Engineer: The target is a YhbY family RNA-binding protein from Gammaproteobacteria, possibly a single domain of it: MNLTEKHKKQLRKLGHSLKPVVIIAGQGLKETVIDATNEALDAHELIKIRLRAGDRDERKQILESLTEQTAATLVGQIGFTALLFRRNRKKPKIDFAKRS

The starting minibinder is: SRIRRLLRLLEDEEKFEEARRIMREIARELRRRNARFRAEYEGLDGRRYVAAVRIEFDPESNSYNFEITVRDANGNFVPHYNIRVRRRQ

Co-folded model of the target and the binder:
């Protein structure tokens, strides 16, 4: 799903107060982390990830791999925190409609 | 218990390094062994949670991987932690 910049701004506002639901402070990207991220995306659509591992390049690689493998969209990133979004088409949670 | 204290510390972003120190203490006691724990605990919000803690020693990296999955009373996924702790010589 391609998100407009308007939708990304809405998601960043919604996500500002979220608690992280996946915290990574290890090396590489474990399959269990991918599984947990998929479960969290299915449950919430918009989730916050905390990356406390590695140098900046390693964190970038982990985040890119995670978003690719979960088919999520990176909506925002500040410091060690990233917001990921994936629509649950069977049971949608977040309503974008004409919320201007 | 030390596991319950660890789980409560992990809820506070500002206390992550304190939580990591507890994980190092646990790892030192494992002496290259794996371990699994299940703990019920009261979170910082006063609610009851259940955590599944899996600790695996990786001899190649000389480190321990802590996989911690927390669920609320309804069984809903709350957080998942994947935290590596290096073994000190």
């Amino acid at each position: 799903m391609n998100l407009t910049e308007k939708h990304k701004k809405q998601l960043r506002k919604l996500g500002h107060s979220l608690k992280p639901v996946v915290i990574i402070a290890g090396q590489g990207l474990k399959e269990t982390v991918i599984d947990a991220t998929n479960e969290a995306l299915d449950a919430h659509e918009l989730i916050k990830i905390r990356l406390r591992a590695g140098d900046r390049d390693e964190r970038k690689q982990i985040l890119e791999s995670l978003t690719e493998q979960t088919a999520a969209t990176l909506v925002g990133q500040i410091g060690f925190t990233a917001l990921l979004f994936r629509r649950n088409r069977k049971k949608p949670k977040i309503d974008f409609a004409k919320r201007s | 218990s030390r596991i319950r204290r660890l789980l409560r510390l992990l809820e506070d972003e500002e206390k992550f390094e304190e939580a990591r120190r507890i994980m190092r203490e646990i790892a030192r006691e494992l002496r290259r062994r794996n371990a699994r724990f299940r703990a019920e605990y009261e979170g910082l919000d006063g609610r009851r949670y259940v955590a599944a803690v899996r600790i695996e020693f990786d001899p190649e990296s000389n480190s321990y991987n802590f996989e911690i999955t927390v669920r609320d009373a309804n069984g809903n996924f709350v957080p998942h932690y994947n935290i590596r702790v290096r073994r000190r010589q």

Analyst: All the structures and outcomes here are model predictions, with no experimental test behind them.

Engineer: The binder's Ile83, on its fourth strand, rests against target Ala25. Should I prioritize arginine in place of Ile83?

Analyst: No, predicted binding falls sharply. The variant has no reliable bound structure. A charged group may be poorly accommodated beside alanine's small nonpolar side chain.

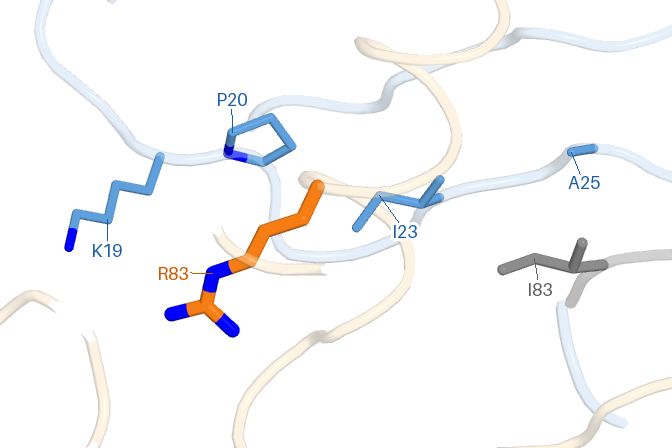
Arginine in place of Ile83, overlaid on the parent's pose near target Ile23 and Ala25, with the old side chain gray, the new one orange and target residues blue. Throughout, dashed lines are the polar contacts of just the one model drawn; the description keeps to bonds found in a majority of the models.

Engineer: The binder's Phe16 contacts target Ala25 and Arg52, Glu67 hydrogen-bonds to Thr32, and Arg86 grazes Gln27. Its Asn82 makes backbone hydrogen bonds with Ile23 and Ala25 and touches Val33. Could asparagine in place of Phe16, proline in place of Glu67, glutamine in place of Asn82 and asparagine in place of Arg86 tighten the modelled hold?

Analyst: No, the predicted hold is far looser, with no dependable docking. Losing an aromatic contact or putting proline in a strand could each be costly, but their effects cannot be separated.

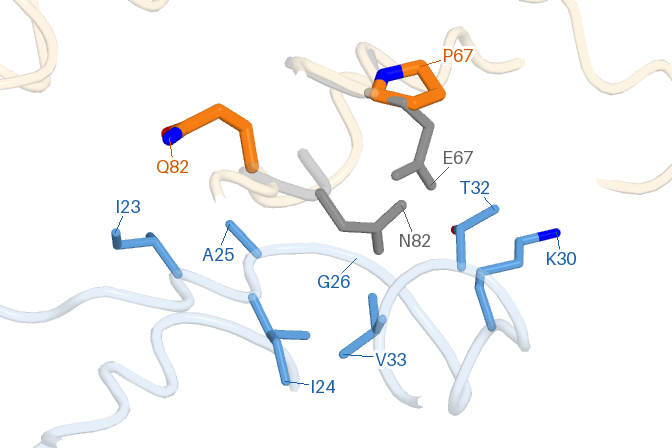
Glutamine in place of Asn82 and proline in place of Glu67, overlaid on the parent's pose near target Ile23, Ala25, Thr32 and Val33.

Engineer: On the binder's third strand, Asn65 just reaches target Lys30. Evaluate the effect of lysine in place of Asn65 on predicted affinity.

Analyst: Predicted affinity decreases greatly, and the binder's placement becomes uncertain. Repulsion between the lysines may contribute, though so marginal a contact hardly explains the whole loss.

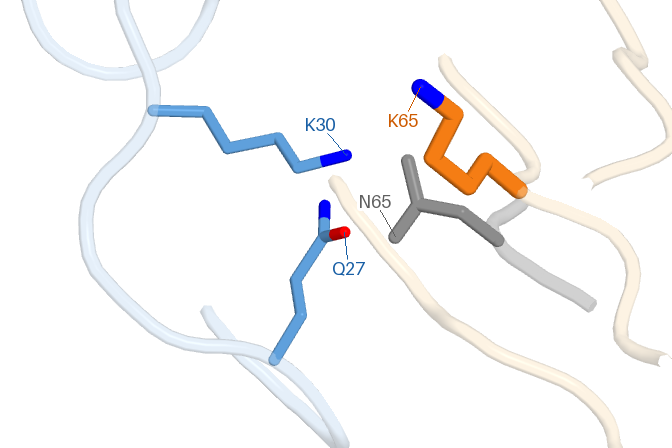
Lysine in place of Asn65, with target Gln27 and Lys30.

Engineer: The binder's Arg84, on the fourth strand, makes a backbone hydrogen bond with target Ala25 and lies near Lys30. Would methionine in place of Arg84 disrupt binding in the model?

Analyst: No, it enhances predicted binding. Methionine keeps the backbone bond and settles against the target's Gly26 and Gln27. The gain probably reflects this packing and the removal of a positive charge near Lys30. This variant becomes the parent.

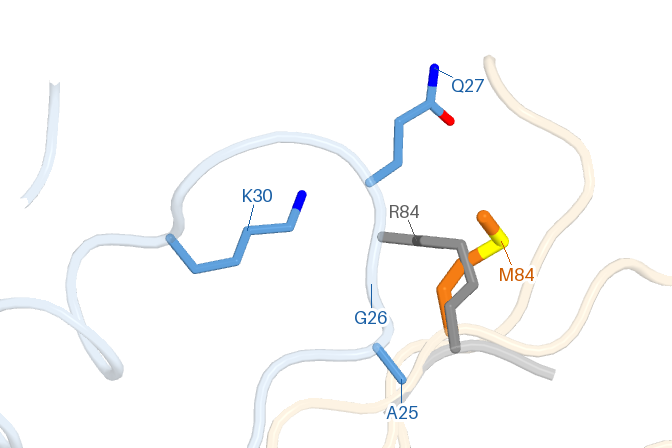
Methionine in place of Arg84, with target Ala25, Gly26, Gln27 and Lys30.

Engineer: In a binder loop, Glu13 lies against target Arg50 and forms a salt bridge with it. Say whether tyrosine in place of Glu13 is expected to hurt or help.

Analyst: It hurts predicted binding. Tyrosine touches the target's Pro20 and Arg50, but that contact apparently cannot make up for the lost charge pair.

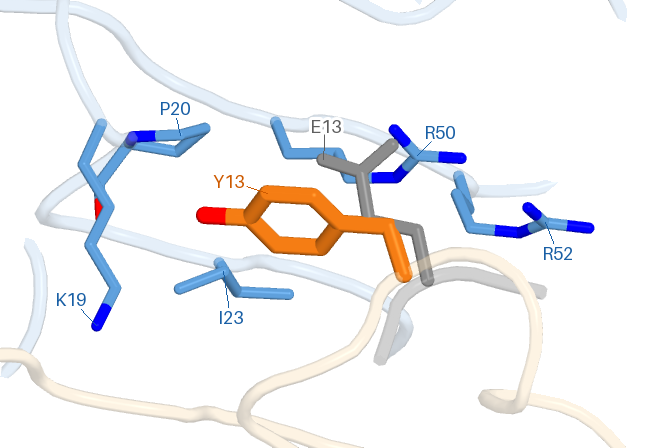
Tyrosine in place of Glu13, with target Pro20, Arg50 and Arg52.

Engineer: The binder's Glu13 pairs with target Arg50, Glu67 bonds to Thr32, and Tyr81 leans on Ile23. Its Asn82 bonds to the backbone of Ile23, Ala25 and Gly26 and touches Val33. Should I prioritize a variant with arginine in place of Glu13, alanine in place of Glu67, glutamate in place of Tyr81 and glutamine in place of Asn82?

Analyst: No, computed binding drops steeply, and no convincing complex emerges. Plausible causes include arginine facing Arg50, a missing partner for Thr32 and a charge beside nonpolar Ile23. None is tested alone here.

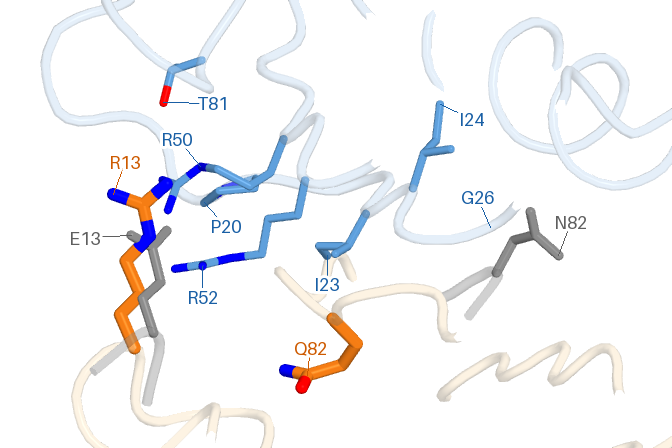
Glutamine in place of Asn82 and arginine in place of Glu13, overlaid on the parent's pose near target Ile23, Gly26, Arg50 and Arg52.

Engineer: Could leucine in place of Glu67 alone, at the third-strand position that hydrogen-bonds to target Thr32, give a tighter predicted hold?

Analyst: No, the modelled hold is much looser, and the binding arrangement is uncertain. Leucine's side chain cannot hydrogen-bond, which suggests that Thr32 needs a polar partner.

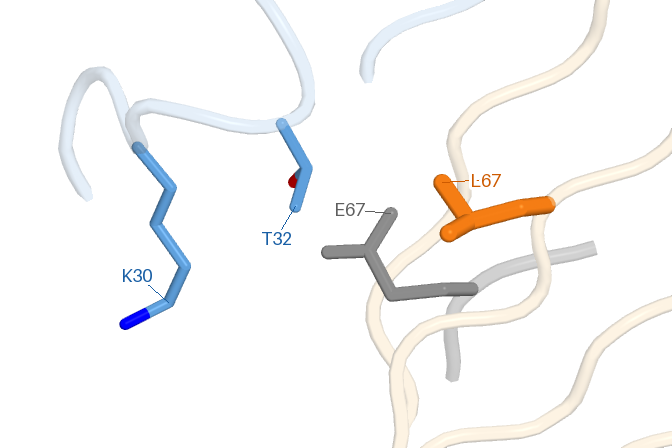
Leucine in place of Glu67, with target Lys30 and Thr32.

Engineer: The binder's Arg86, on the fourth strand, only brushes target Gln27. Evaluate how histidine in place of Arg86 affects computed affinity.

Analyst: Computed affinity decreases. The shorter histidine keeps no consistent contact with the target. Arginine's reach may matter, but its faint contact is a weak explanation.

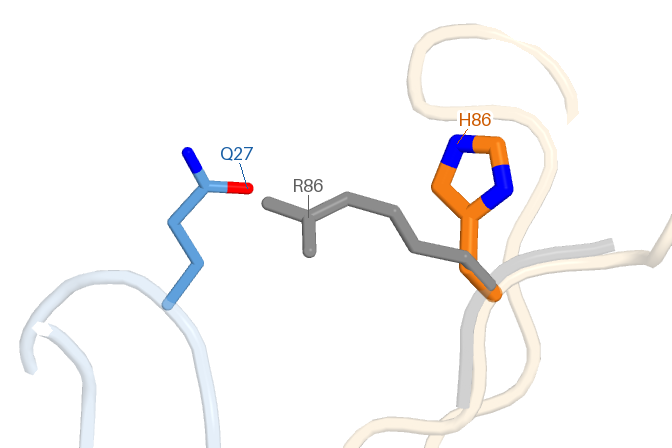
Histidine in place of Arg86, with target Gln27.

Engineer: The binder's Arg71, on the third strand, forms a salt bridge with Glu39 in a target helix. Would tyrosine in place of Arg71 disrupt modelled binding?

Analyst: Yes, predicted binding weakens. Tyrosine finds no lasting contact, so the position likely earns its keep through positive charge.

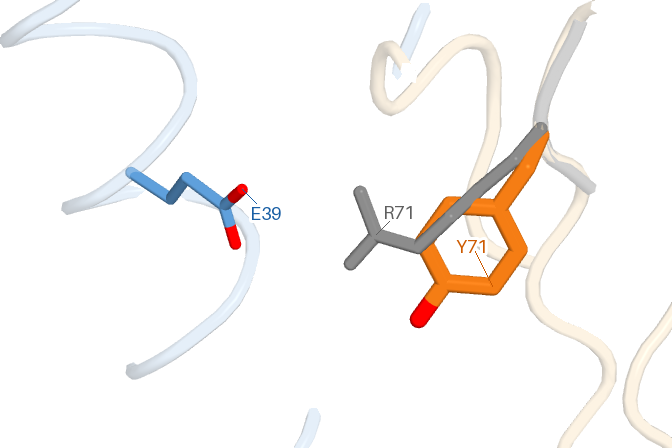
Tyrosine in place of Arg71, with target Glu39.

Engineer: Back at the binder's Asn65, which skims target Lys30, say whether glutamate in place of Asn65 hurts or helps predicted binding.

Analyst: It hurts in the model, even though glutamate lies against Lys30 and forms a salt bridge. The contacts do not explain this. Since lysine also loses here, neutral asparagine may suit the position better than either charge.

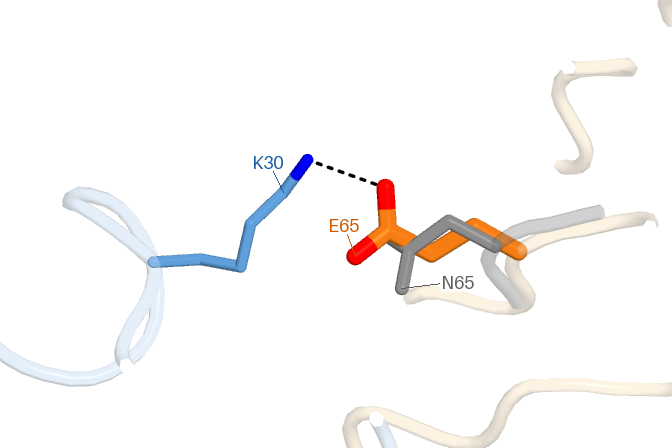
Glutamate in place of Asn65, with target Lys30.

Engineer: Should I prioritize valine in place of Ile83, where the binder meets target Ala25?

Analyst: There is no particular reason to, as predicted binding is about unchanged. Valine still meets Ala25, while the binder's Glu13 shifts its packing from Arg50 to Pro20. A smaller nonpolar side chain seems sufficient. The parent keeps isoleucine.

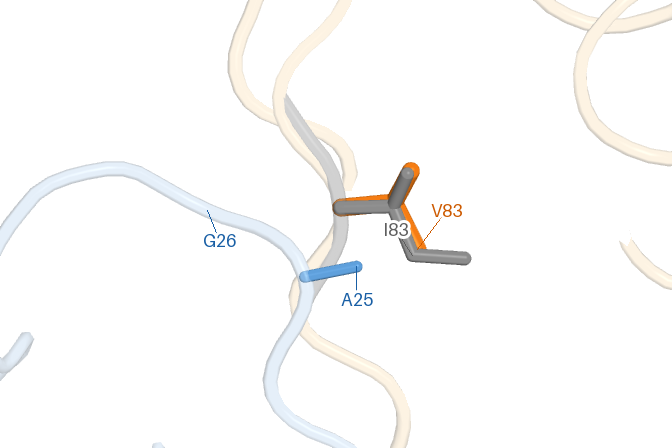
Valine in place of Ile83, with target Ala25 and Gly26.

Engineer: The binder's Phe16 touches target Ala25 and Arg52, and Arg20, in the same helix, grazes Ala25. Its Tyr81 covers Ile23, and Asn82 pairs with the target backbone beside Val33. Could glutamate in place of each of Phe16, Arg20 and Tyr81, plus serine in place of Asn82, tighten the predicted hold?

Analyst: No, the expected hold is far looser, with no trustworthy bound structure. The variant puts negative charges near nonpolar Ile23 and Ala25, a likely mismatch, though no single replacement can be blamed.

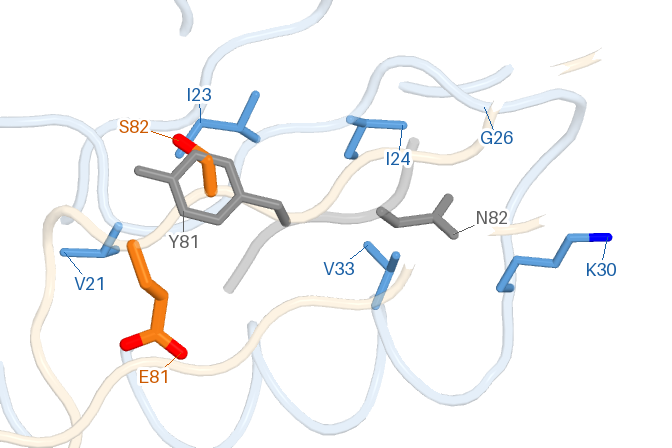
Serine in place of Asn82 and glutamate in place of Tyr81, overlaid on the parent's pose near target Ile23, Gly26 and Val33.

Engineer: The binder's Pro79, on the fourth strand, touches target Val21. Evaluate the predicted effect on affinity of methionine in place of Pro79.

Analyst: Predicted affinity increases greatly. Methionine spans the target's Pro20, Val21 and Ile23. The binder's His80 also gains contact with Thr32, while Glu13 stops packing against Arg50. The long, flexible side chain probably covers this hydrophobic patch better than proline can. This variant is the new parent.

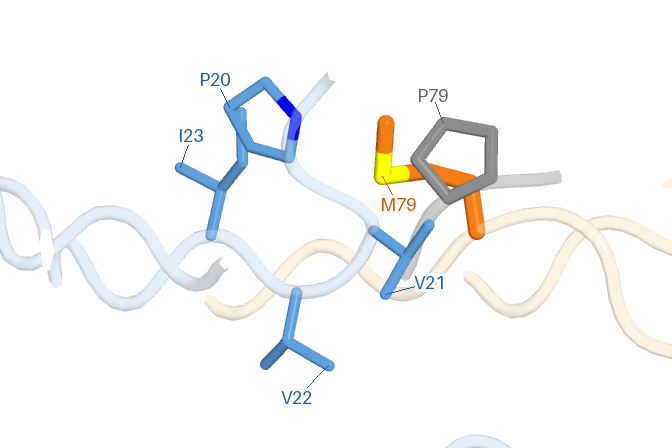
Methionine in place of Pro79, with target Pro20, Val21 and Ile23.

Engineer: Next door, the binder's His80 makes backbone hydrogen bonds with target Val21 and Ile23 and nestles against Thr32, Val33 and Ala36. Would tyrosine in place of His80 disrupt computed binding?

Analyst: Yes, computed binding suffers. Tyrosine keeps the backbone bonds and the contacts with Val33 and Ala36, and it hydrogen-bonds to Thr32. However, the binder's Phe16 loses Ala25 and its Phe77 loses Ala36. Accommodating the hydroxyl may shift the binder at the expense of packing elsewhere.

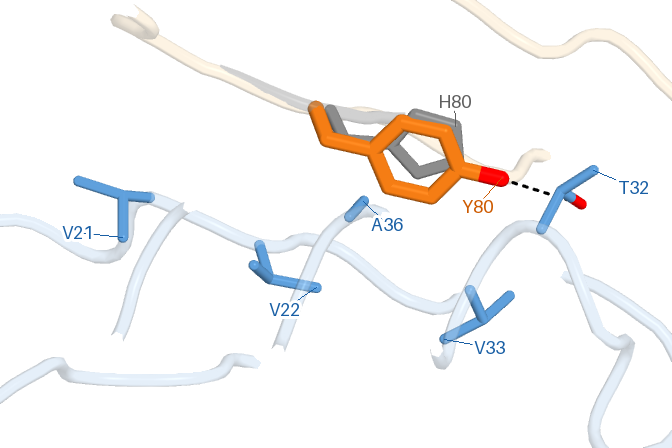
Tyrosine in place of His80, with target Val21, Thr32, Val33 and Ala36.

Engineer: The binder's Glu67 bonds to target Thr32, and Phe77, in a loop, contacts Val21, Ala36, Glu39 and Ala40. Its His80 has the contacts just described, and Met84 bonds to Ala25 and touches Gly26. Say whether aspartate in place of Glu67, leucine in place of Phe77, phenylalanine in place of His80 and threonine in place of Met84 are expected to hurt or help.

Analyst: Together they help predicted binding. Aspartate preserves the bond to Thr32, and leucine retains only Ala36 and Glu39. Phenylalanine keeps histidine's contacts, using a nonpolar ring without tyrosine's hydroxyl. Threonine keeps methionine's contacts, touches Gln27 and hydrogen-bonds to its backbone. The ring and the new bond are plausible contributors, but neither is isolated. All four replacements carry forward into the parent.

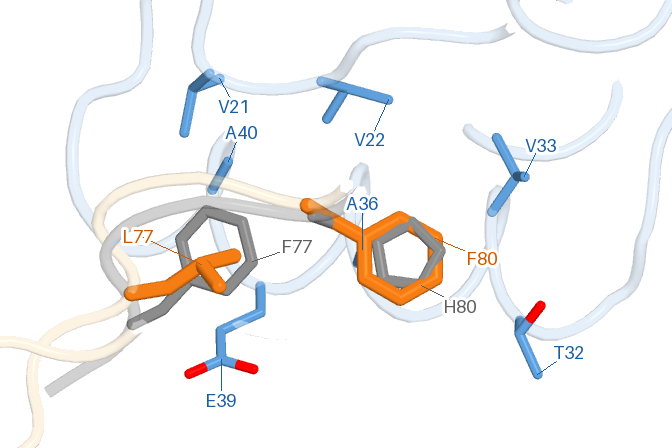
Phenylalanine in place of His80 and leucine in place of Phe77, with target Val21, Thr32, Val33, Ala36, Glu39 and Ala40.

Engineer: In this parent, Ile83 still rests on target Ala25. Should I prioritize tyrosine in place of Ile83?

Analyst: There is no particular reason to, since modelled binding stays about the same. Tyrosine keeps Ala25, and the binder's Tyr81 also reaches it. Meanwhile, its Phe16 trades Ala25 and Arg52 for Ile23, and Met79 loses Pro20. Gains and losses may cancel. With valine also tolerated, arginine's problem looks more like charge than size. Isoleucine stays.

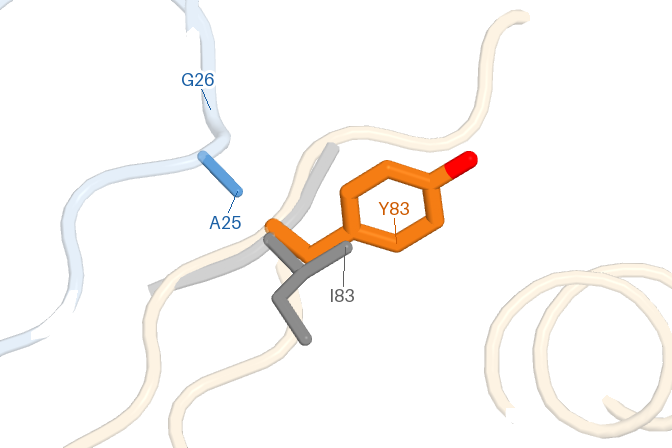
Tyrosine in place of Ile83, with target Ala25 and Gly26.

Engineer: Which design is best overall, and what does this target want?

Analyst: The best carries Asp67, Leu77, Met79, Phe80 and Thr84. It is predicted to bind far better than the starting design, with a confidently modelled interface: SRIRRLLRLLEDEEKFEEARRIMREIARELRRRNARFRAEYEGLDGRRYVAAVRIEFDPESNSYNFDITVRDANGNLVMFYNITVRRRQ

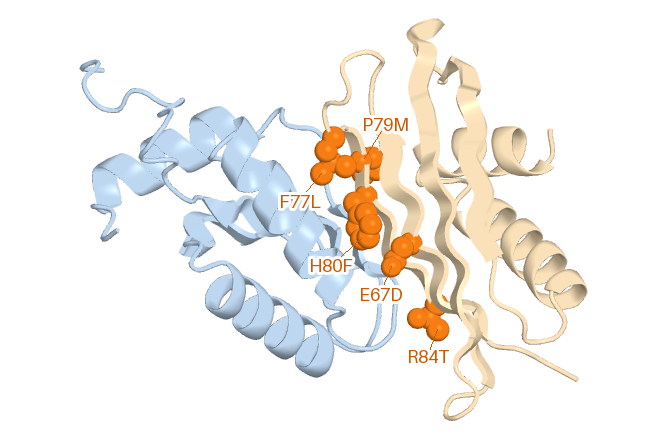
The whole final complex, with the target pale blue, the binder pale orange and side chains that differ from the start as orange spheres.

The predictions favor a binder strand that pairs, through positions 80, 82 and 84, with the target backbone from Val21 to Gly26. Around it they favor hydrophobic cover: Met79 across target Pro20, Val21 and Ile23, and an uncharged residue at 83 against Ala25. The best design also sets Phe80 and Leu77 against the target helix, Tyr81 on Ile23 and Phe16 on Ala25 and Arg52, and it keeps Asn82, though these choices are never tested alone.

Among polar contacts, the predictions favor Glu13 opposite target Arg50, Arg71 opposite Glu39 and an acidic hydrogen-bond partner at 67 for Thr32. They prefer methionine or threonine to arginine at 84, near Lys30, and support keeping Asn65 and Arg86.

They argue against arginine at 83, either charge at 65, leucine at 67 and tyrosine at 13, 71 or 80. As Glu65 and Tyr80 show, an added salt bridge or hydrogen bond does not by itself improve predicted binding.